Q: The target is an alpha/beta fold hydrolase from Pseudomonas aeruginosa.

Target sequence: MNMAQTHTPVPNLQQRFPERLVQLADGAQLAIRECGQGPVVVLLHGIGSGSASWLHCAQRLAAGNRVIAWDAPGYGLSTPLPPARPKACDYAACLELLLDALGVESCLLVGHSLGALMATAYAAGIGAARVRRLVLLRP

Starting minibinder sequence: LSSKEAFEAKIKRVYDEEGRERFKVNFLNLGKTAIIKFLEDGRVEIVESELSEEFEKAYLETPNRFFEERQ

The two are predicted to dock like this:
């Protein structure tokens, strides 16, 4: 898999990979980008990145999948987690609330770099029933 | 991008001889496993591994730095 850097301006990003805010049950809000229809793929970005970094990947997947890429808590417009030093399990709990809000019962979970750690924590813990397959991408 | 940049994995909760919770990560396309645990500060520690040192650094190094630098 080959991903473009998120620092380059992307033409028509909002049209191609629309951003919206999702209200969580704990009162926080997360920004996501979403496109496509079908089996769900959830994309978790790494350090210094965001949901927009997935545009190229999401466009390819959207032909057969509903693609959801989050901005992790504290990134972009997403509410930071309350702890000063959140753990991987705190991010996993937040992801669980997001998938609850989106009605996602099953997904392919993809994590890059820091997102791979978050995906691992989620799939190993509270998300075990929701993660159909897990894909980990190296930095 | 080479195929080494994307790894499908399955994760299973396991327990060591002292009853401590660990997680066995099976990298399906490599046929190799690691056993990990989550530390209180959010880092991942590899307890046992069939993976190369280079793979371990790439998989864990960047994420652990994130949690360490937030202290």
């Amino acid at each position: 898999m080959n991903m473009a850097q998120t620092h380059t301006p992307v033409p028509n990003l909002q049209q191609r990979f629309p951003e919206r805010l999702v209200q969580l049950a704990d009162g926080a809000q997360l920004a996501i980008r979403e496109c496509g229809q079908g089996p769900v793929v959830v994309l978790l970005h790494g350090i210094g990145s965001g949901s927009a970094s997935w545009l190229h990947c999401a466009q390819r997947l959207a032909a057969g999948n509903r693609v959801i890429a989050w901005d992790a808590p504290g990134y972009g417009l997403s509410t930071p987690l309350p702890p000063a030093r959140p753990k991987a399990c705190d991010y996993a709990a937040c992801l669980e609330l997001l998938l609850d809000a989106l009605g996602v019962e099953s997904c392919l979970l993809v994590g890059h770099s820091l997102g791979a750690l978050m995906a691992t924590a989620y799939a190993a813990g509270i998300g075990a029933a929701r993660v159909r397959r897990l894909v980990l991408l190296r930095p | 991008l080479s195929s080494k940049e994307a790894f499908e994995a399955k994760i299973k909760r396991v327990y060591d001889e002292e009853g401590r919770e660990r997680f066995k990560v099976n990298f399906l396309n490599l046929g190799k496993t690691a056993i990990i645990k989550f530390l209180e500060d959010g880092r991942v520690e590899i307890v046992e591994s069939e993976l190369s040192e280079e793979f371990e650094k790439a998989y864990l190094e960047t994420p652990n730095r994130f949690f360490e630098e937030r202290q």

A: All structures and binding changes here are computed predictions, not measurements.

Q: For the first trial, I'm planning to introduce F27Y/F67L into the binder. What happens to binding?

A: Predicted binding decreases. In the starting design, strand residue F27 rests against target L136, and helix residue F67 against target K87, A88, L114 and L117. The variant cannot be placed reliably, so its contacts are unknown. A hydroxyl beside a leucine or the loss of a broad ring could each be costly.

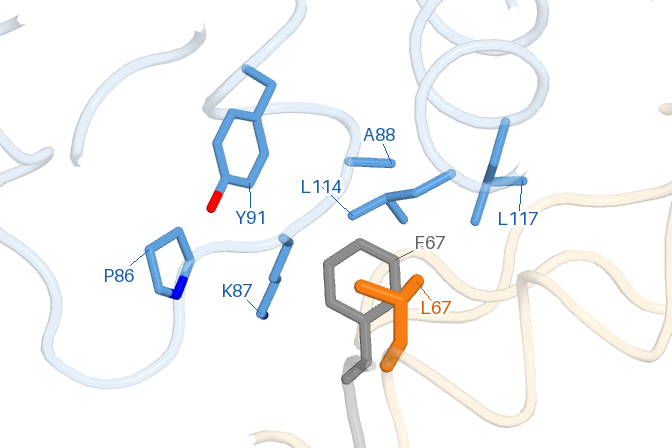
F67L near target K87, A88, L114 and L117, with the old side chain gray, the new one orange and target residues blue. In every panel, a dashed line is a polar contact in that particular model; some don't hold up in repeat predictions, and the text doesn't count them.

Q: Would F7E/F23D make the binder better?

A: Probably not; the prediction looks worse. F7, in the binder's first strand, forms a backbone hydrogen bond with target L136 and leans on R138. F23, in the second strand, covers target A124. With both rings replaced by acids, no dependable binding position emerges, perhaps because charges are expensive to bury.

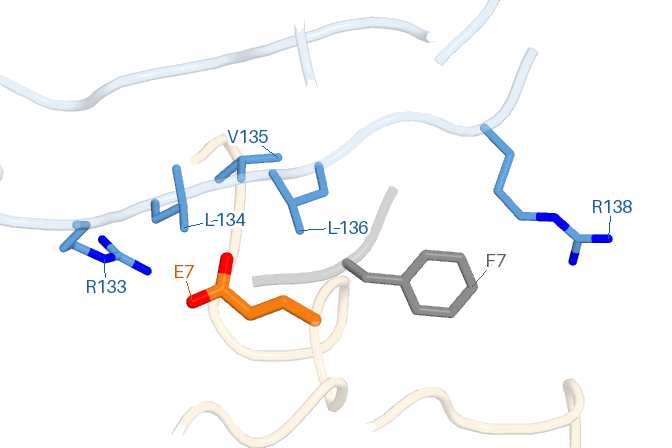
F7E overlaid on the earlier pose, beside target L136 and R138.

Q: Is binding to the target worse or better with K4M/E40R?

A: Neither; it is predicted to be about unchanged. Both are loop positions. K4 only grazes target R138, whereas methionine settles against target H112 and L137. Meanwhile, the backbone hydrogen bond from E40 to target K87 gives way to a faint contact. Gain and loss may cancel, or both may be minor. The starting design remains the current lead.

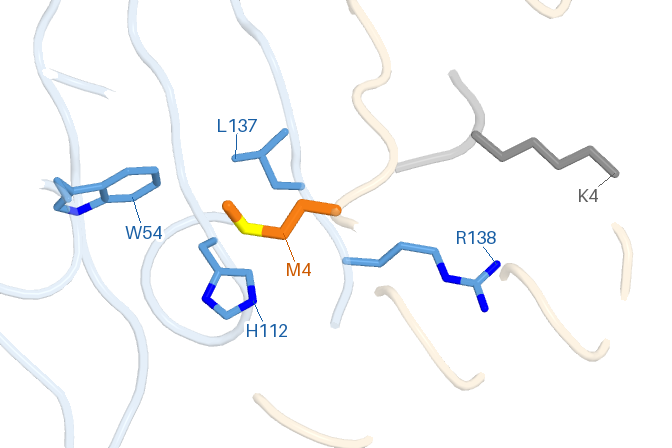
K4M with target H112, L137 and R138, the old binder overlaid on the new pose.

Q: Good or bad for binding: E5F/A9V?

A: Good, according to the prediction, and this becomes the current lead. Loop residue 5 keeps its backbone hydrogen bond with target R138 and now lays a ring against that arginine. Strand residue 9 keeps its backbone bond with target L134, while valine adds contact with L134 and L136. Binder E8 also nestles against target R133. More nonpolar contact along the paired strands may help, though neither mutation can be credited alone.

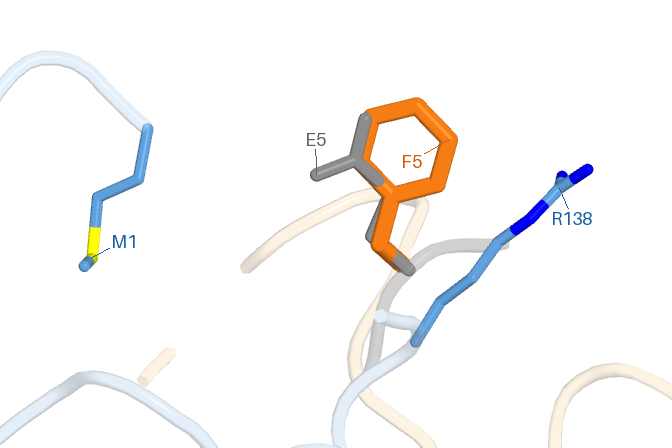
E5F with target M1 and R138.

Q: Should I expect P63V to leave binding to the target intact, or change it?

A: Expect a large change for the better, so it joins the current lead. In the binder's helix, proline sits against target S113, L114 and L117; valine only brushes A116, L117, T120 and L136. The whole binder shifts: S3 gains a backbone hydrogen bond to target R138, A6 meets L137 and F7 meets R138. Contacts from F5 to target R138 and V9 to L136 go, as does E40's bond to K87. Removing proline may relax the helix and let the binder seat better, since valine's own contacts explain little.

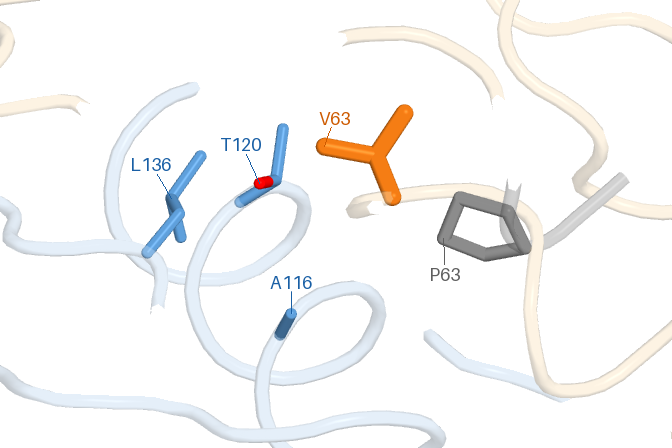
P63V with target A116, T120 and L136, the old binder overlaid on the new pose.

Q: Might F23L/Y59H make this a weaker binder of the target?

A: Yes, much weaker in the prediction. Leucine at 23 still reaches target A124, but histidine in the helix loses Y59's light contact with target T120 and L136. The binder moves, gaining some contacts but losing those of S3, A6 and L28 with target R138, L137 and R133. The large rings may help hold the binder in shape and position.

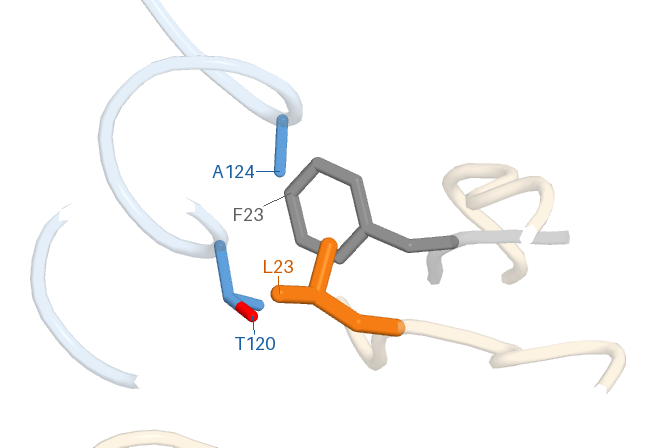
F23L beside target T120 and A124.

Q: What happens to binding if I introduce R65L?

A: Predicted binding stays about the same, and the current lead stands. This helix arginine lies against target S113 and P139. Leucine retains only P139, which binder E61 now touches too. The positive charge seems dispensable here.

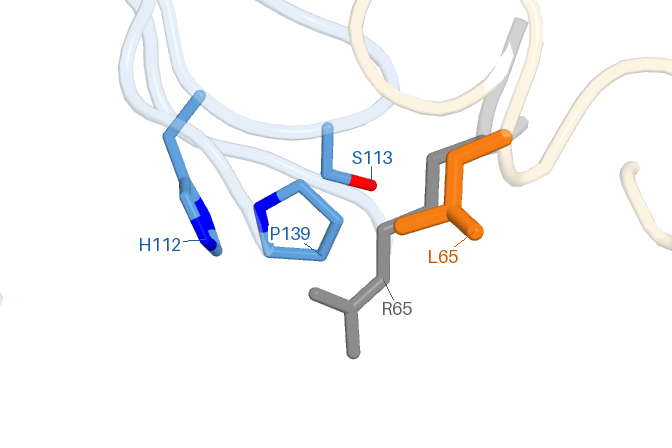
R65L near target H112, S113 and P139.

Q: Would Y59F improve the binder?

A: Probably not; it looks unchanged in the prediction, so tyrosine stays. Y59 skims target T120 and L136, and phenylalanine skims only L136. The hydroxyl apparently contributes little in this pose.

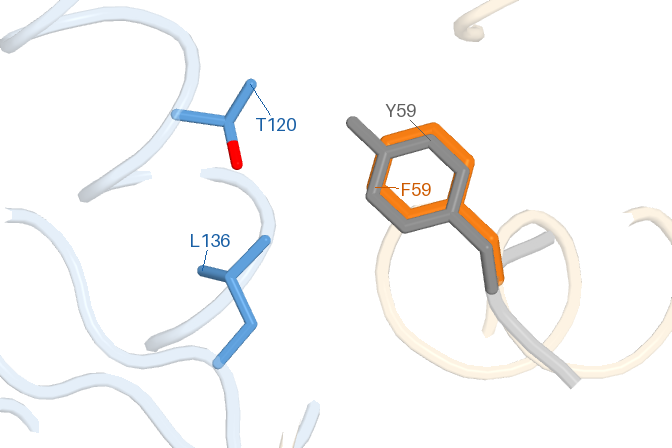
Y59F beside target T120 and L136.

Q: Is binding worse or better with L1I/F7Q?

A: Far worse, as modelled. L1, at the binder's tip, has only a glancing contact with target V135, while F7 pairs with target L136 and lies against R138. The variant finds no convincing placement. Replacing the ring with a polar amide is the likelier cause, though it is not tested alone.

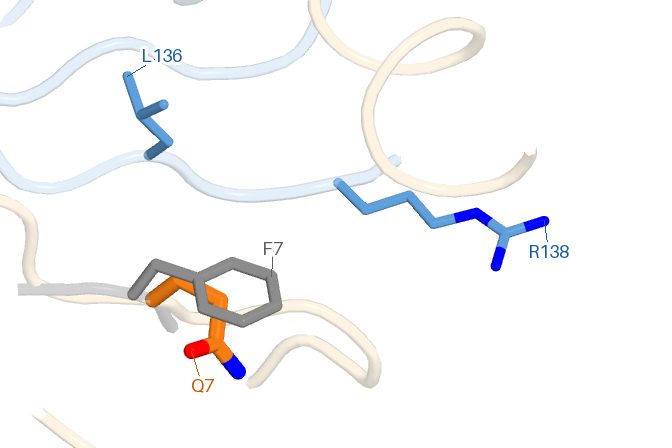
F7Q beside target L136 and R138.

Q: Good or bad for binding: A6G/F7Y?

A: Bad, by a large predicted margin. Tyrosine preserves F7's contacts with target L136 and R138, and binder T62 gains contact with R138 and P139. However, A6's snug fit against target L137 fades to light touches with glycine. Glycine may loosen the strand, or tyrosine's hydroxyl may fit poorly; the contacts alone hardly explain so large a drop.

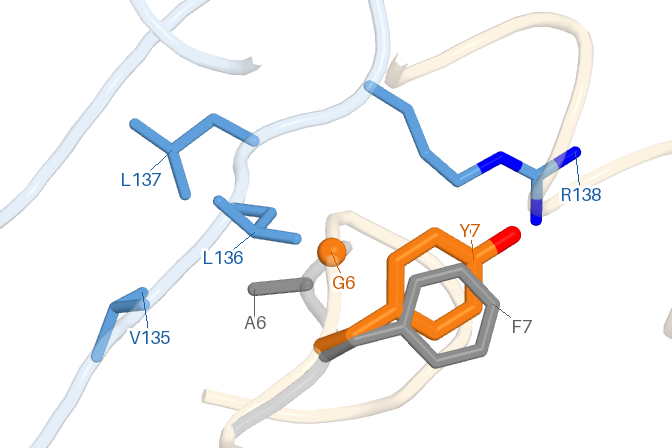
A6G/F7Y along target V135, L136, L137 and R138.

Q: Should I expect V63Y/E69L to leave binding intact, or change it?

A: Expect it to change, much for the worse. Tyrosine presses more firmly than valine on target A116 and L117, while leucine, further along the helix, gives up E69's hydrogen bond to target S113. The binder regains the contacts it shed with P63V but loses those of S3, A6 and L28 with target R138, L137 and R133. A bulky residue at 63 may disturb the seating, and the missing hydrogen bond could also matter.

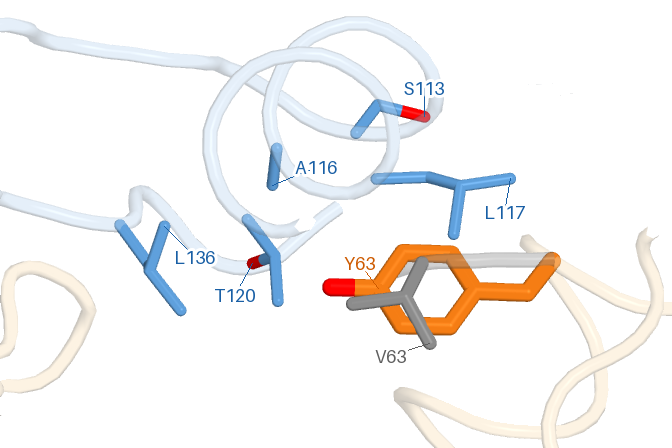
V63Y with target A116, L117, T120 and L136, the old binder overlaid on the new pose.

Q: I was wondering whether F5M/A6V makes this a weaker binder.

A: Yes, it is predicted to be weaker. Methionine keeps the backbone bond to target R138 and adds side-chain contact there, and valine touches target V135 as well as L137. Yet binder S3 loses its backbone hydrogen bond to R138. The added contacts may come at the expense of how the binder's N-terminal stretch lies.

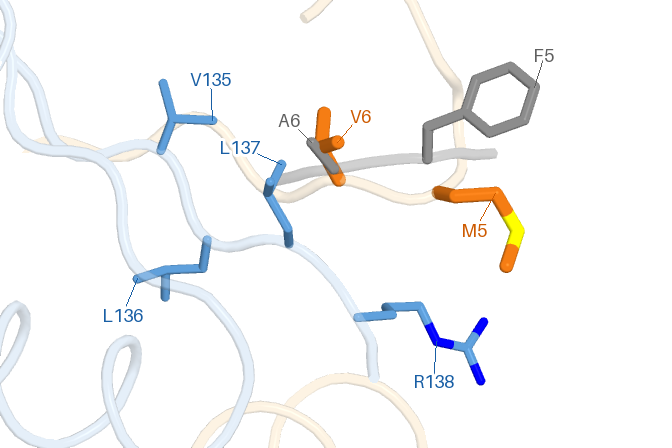
F5M/A6V along target V135, L136, L137 and R138.

Q: I'm planning to introduce V44A/F67L. What happens to binding?

A: Predicted binding falls sharply. V44, in the fourth strand, just reaches target L117, and F67 rests against that same leucine. With both made smaller, the binder has no reliable placement. Both variants containing F67L fare this way, which suggests the ring matters, although each carries another mutation.

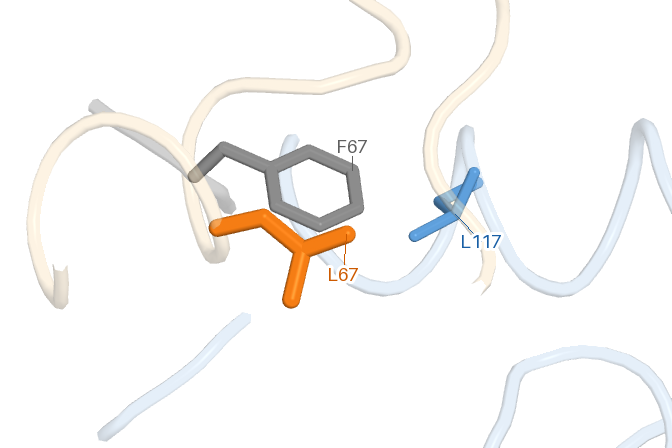
F67L beside target L117.

Q: Would V9A/F66V make the binder better?

A: Probably, yes; predicted binding improves, and this becomes the current lead. Position 9 returns to alanine, keeping its backbone bond with target L134 but losing the side-chain contact. In the helix, valine touches target I47, L114 and L117, just as F66 does. A smaller residue may fit this nonpolar patch more comfortably, but the contacts don't explain the gain or show which mutation provides it.

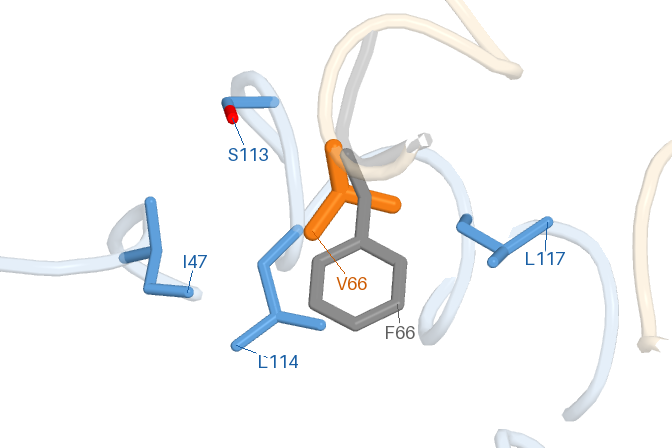
F66V among target I47, S113, L114 and L117.

Q: Is binding to the target worse or better with F7D/A9S?

A: Much worse, in the prediction. Serine keeps the backbone pairing with target L134 and adds a hydrogen bond to its backbone. Aspartate, though, loses F7's hold on target L136 and R138, merely brushing L134 and V135. Binder S3, F5 and A6 also lose their contacts with target R138 and L137. The strand's front end appears to peel away, and closer contact from binder V63 does not compensate.

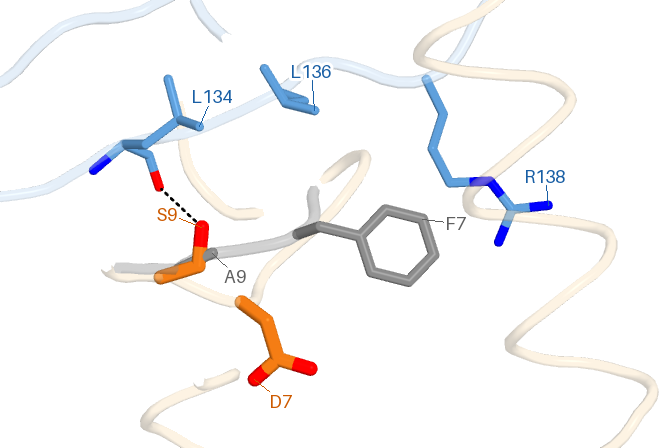
F7D/A9S beside target L134, L136 and R138.

Q: Good or bad for binding: F7L/E40V?

A: Bad, with a large predicted drop. Loop residue E40 has only a faint contact with target K87, while F7 engages target L136 and R138. The variant has no trustworthy bound position. Being nonpolar may not be enough at 7, though E40V could share the blame.

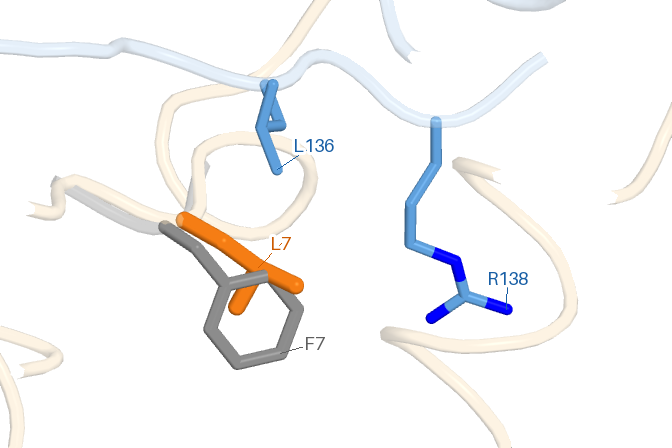
F7L beside target L136 and R138.

Q: Should I expect A9L to leave binding intact, or change it?

A: Expect it to stay essentially intact, so alanine remains. Leucine keeps the backbone bond with target L134 and adds side-chain contact there. Binder T62 also meets target R138, and V63 draws closer to target L117 and T120. These additions bring no clear benefit, suggesting that backbone pairing matters more at 9 than side-chain size.

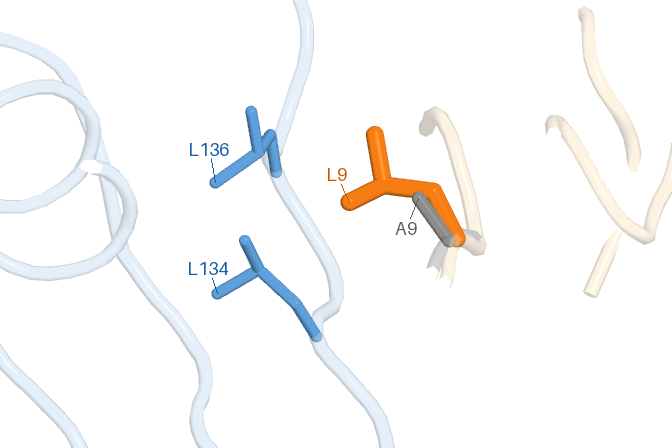
A9L beside target L134 and L136.

Q: Which design is best overall?

A: The one carrying E5F/P63V/F66V, with A9V having been reversed. It is predicted to bind far better than the starting design, and its interface is modelled with confidence.

Final sequence: LSSKFAFEAKIKRVYDEEGRERFKVNFLNLGKTAIIKFLEDGRVEIVESELSEEFEKAYLETVNRVFEERQ

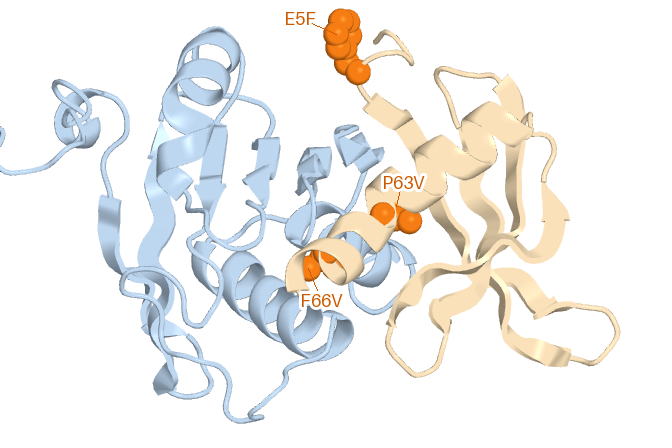
The final complex, with the target pale blue, the binder pale orange and side chains that differ from the start as orange spheres.

Q: What does this target want from a binder?

A: The predictions favor a strand laid along the target's own, with binder F5, F7 and A9 forming backbone hydrogen bonds to target R138, L136 and L134. Binder S3 adds a bond to R138, and E8 a salt bridge to target R133. Phenylalanine is favored at 7, since every replacement fares worse, though always alongside another mutation. Alanine looks preferable at 6, while 9 accepts alanine or a larger aliphatic residue.

They also favor nonpolar cover for the target's helices: binder I11, F23 and F38 over the patch around target T120 and A124, V66 against target I47, L114 and L117, and F67 against L117. Binder E69 supplies a hydrogen bond to target S113. The clearest single gain is valine in place of proline at binder position 63, while Y59F and R65L make little difference.

The predictions argue against polar residues at 7, shrinking the rings at 23 or 67, and bulk at 63, although these warnings all rest on paired mutations. Extra contacts do not by themselves improve predicted binding, least of all when the binder's N-terminal stretch loses its hold on target L137 and R138.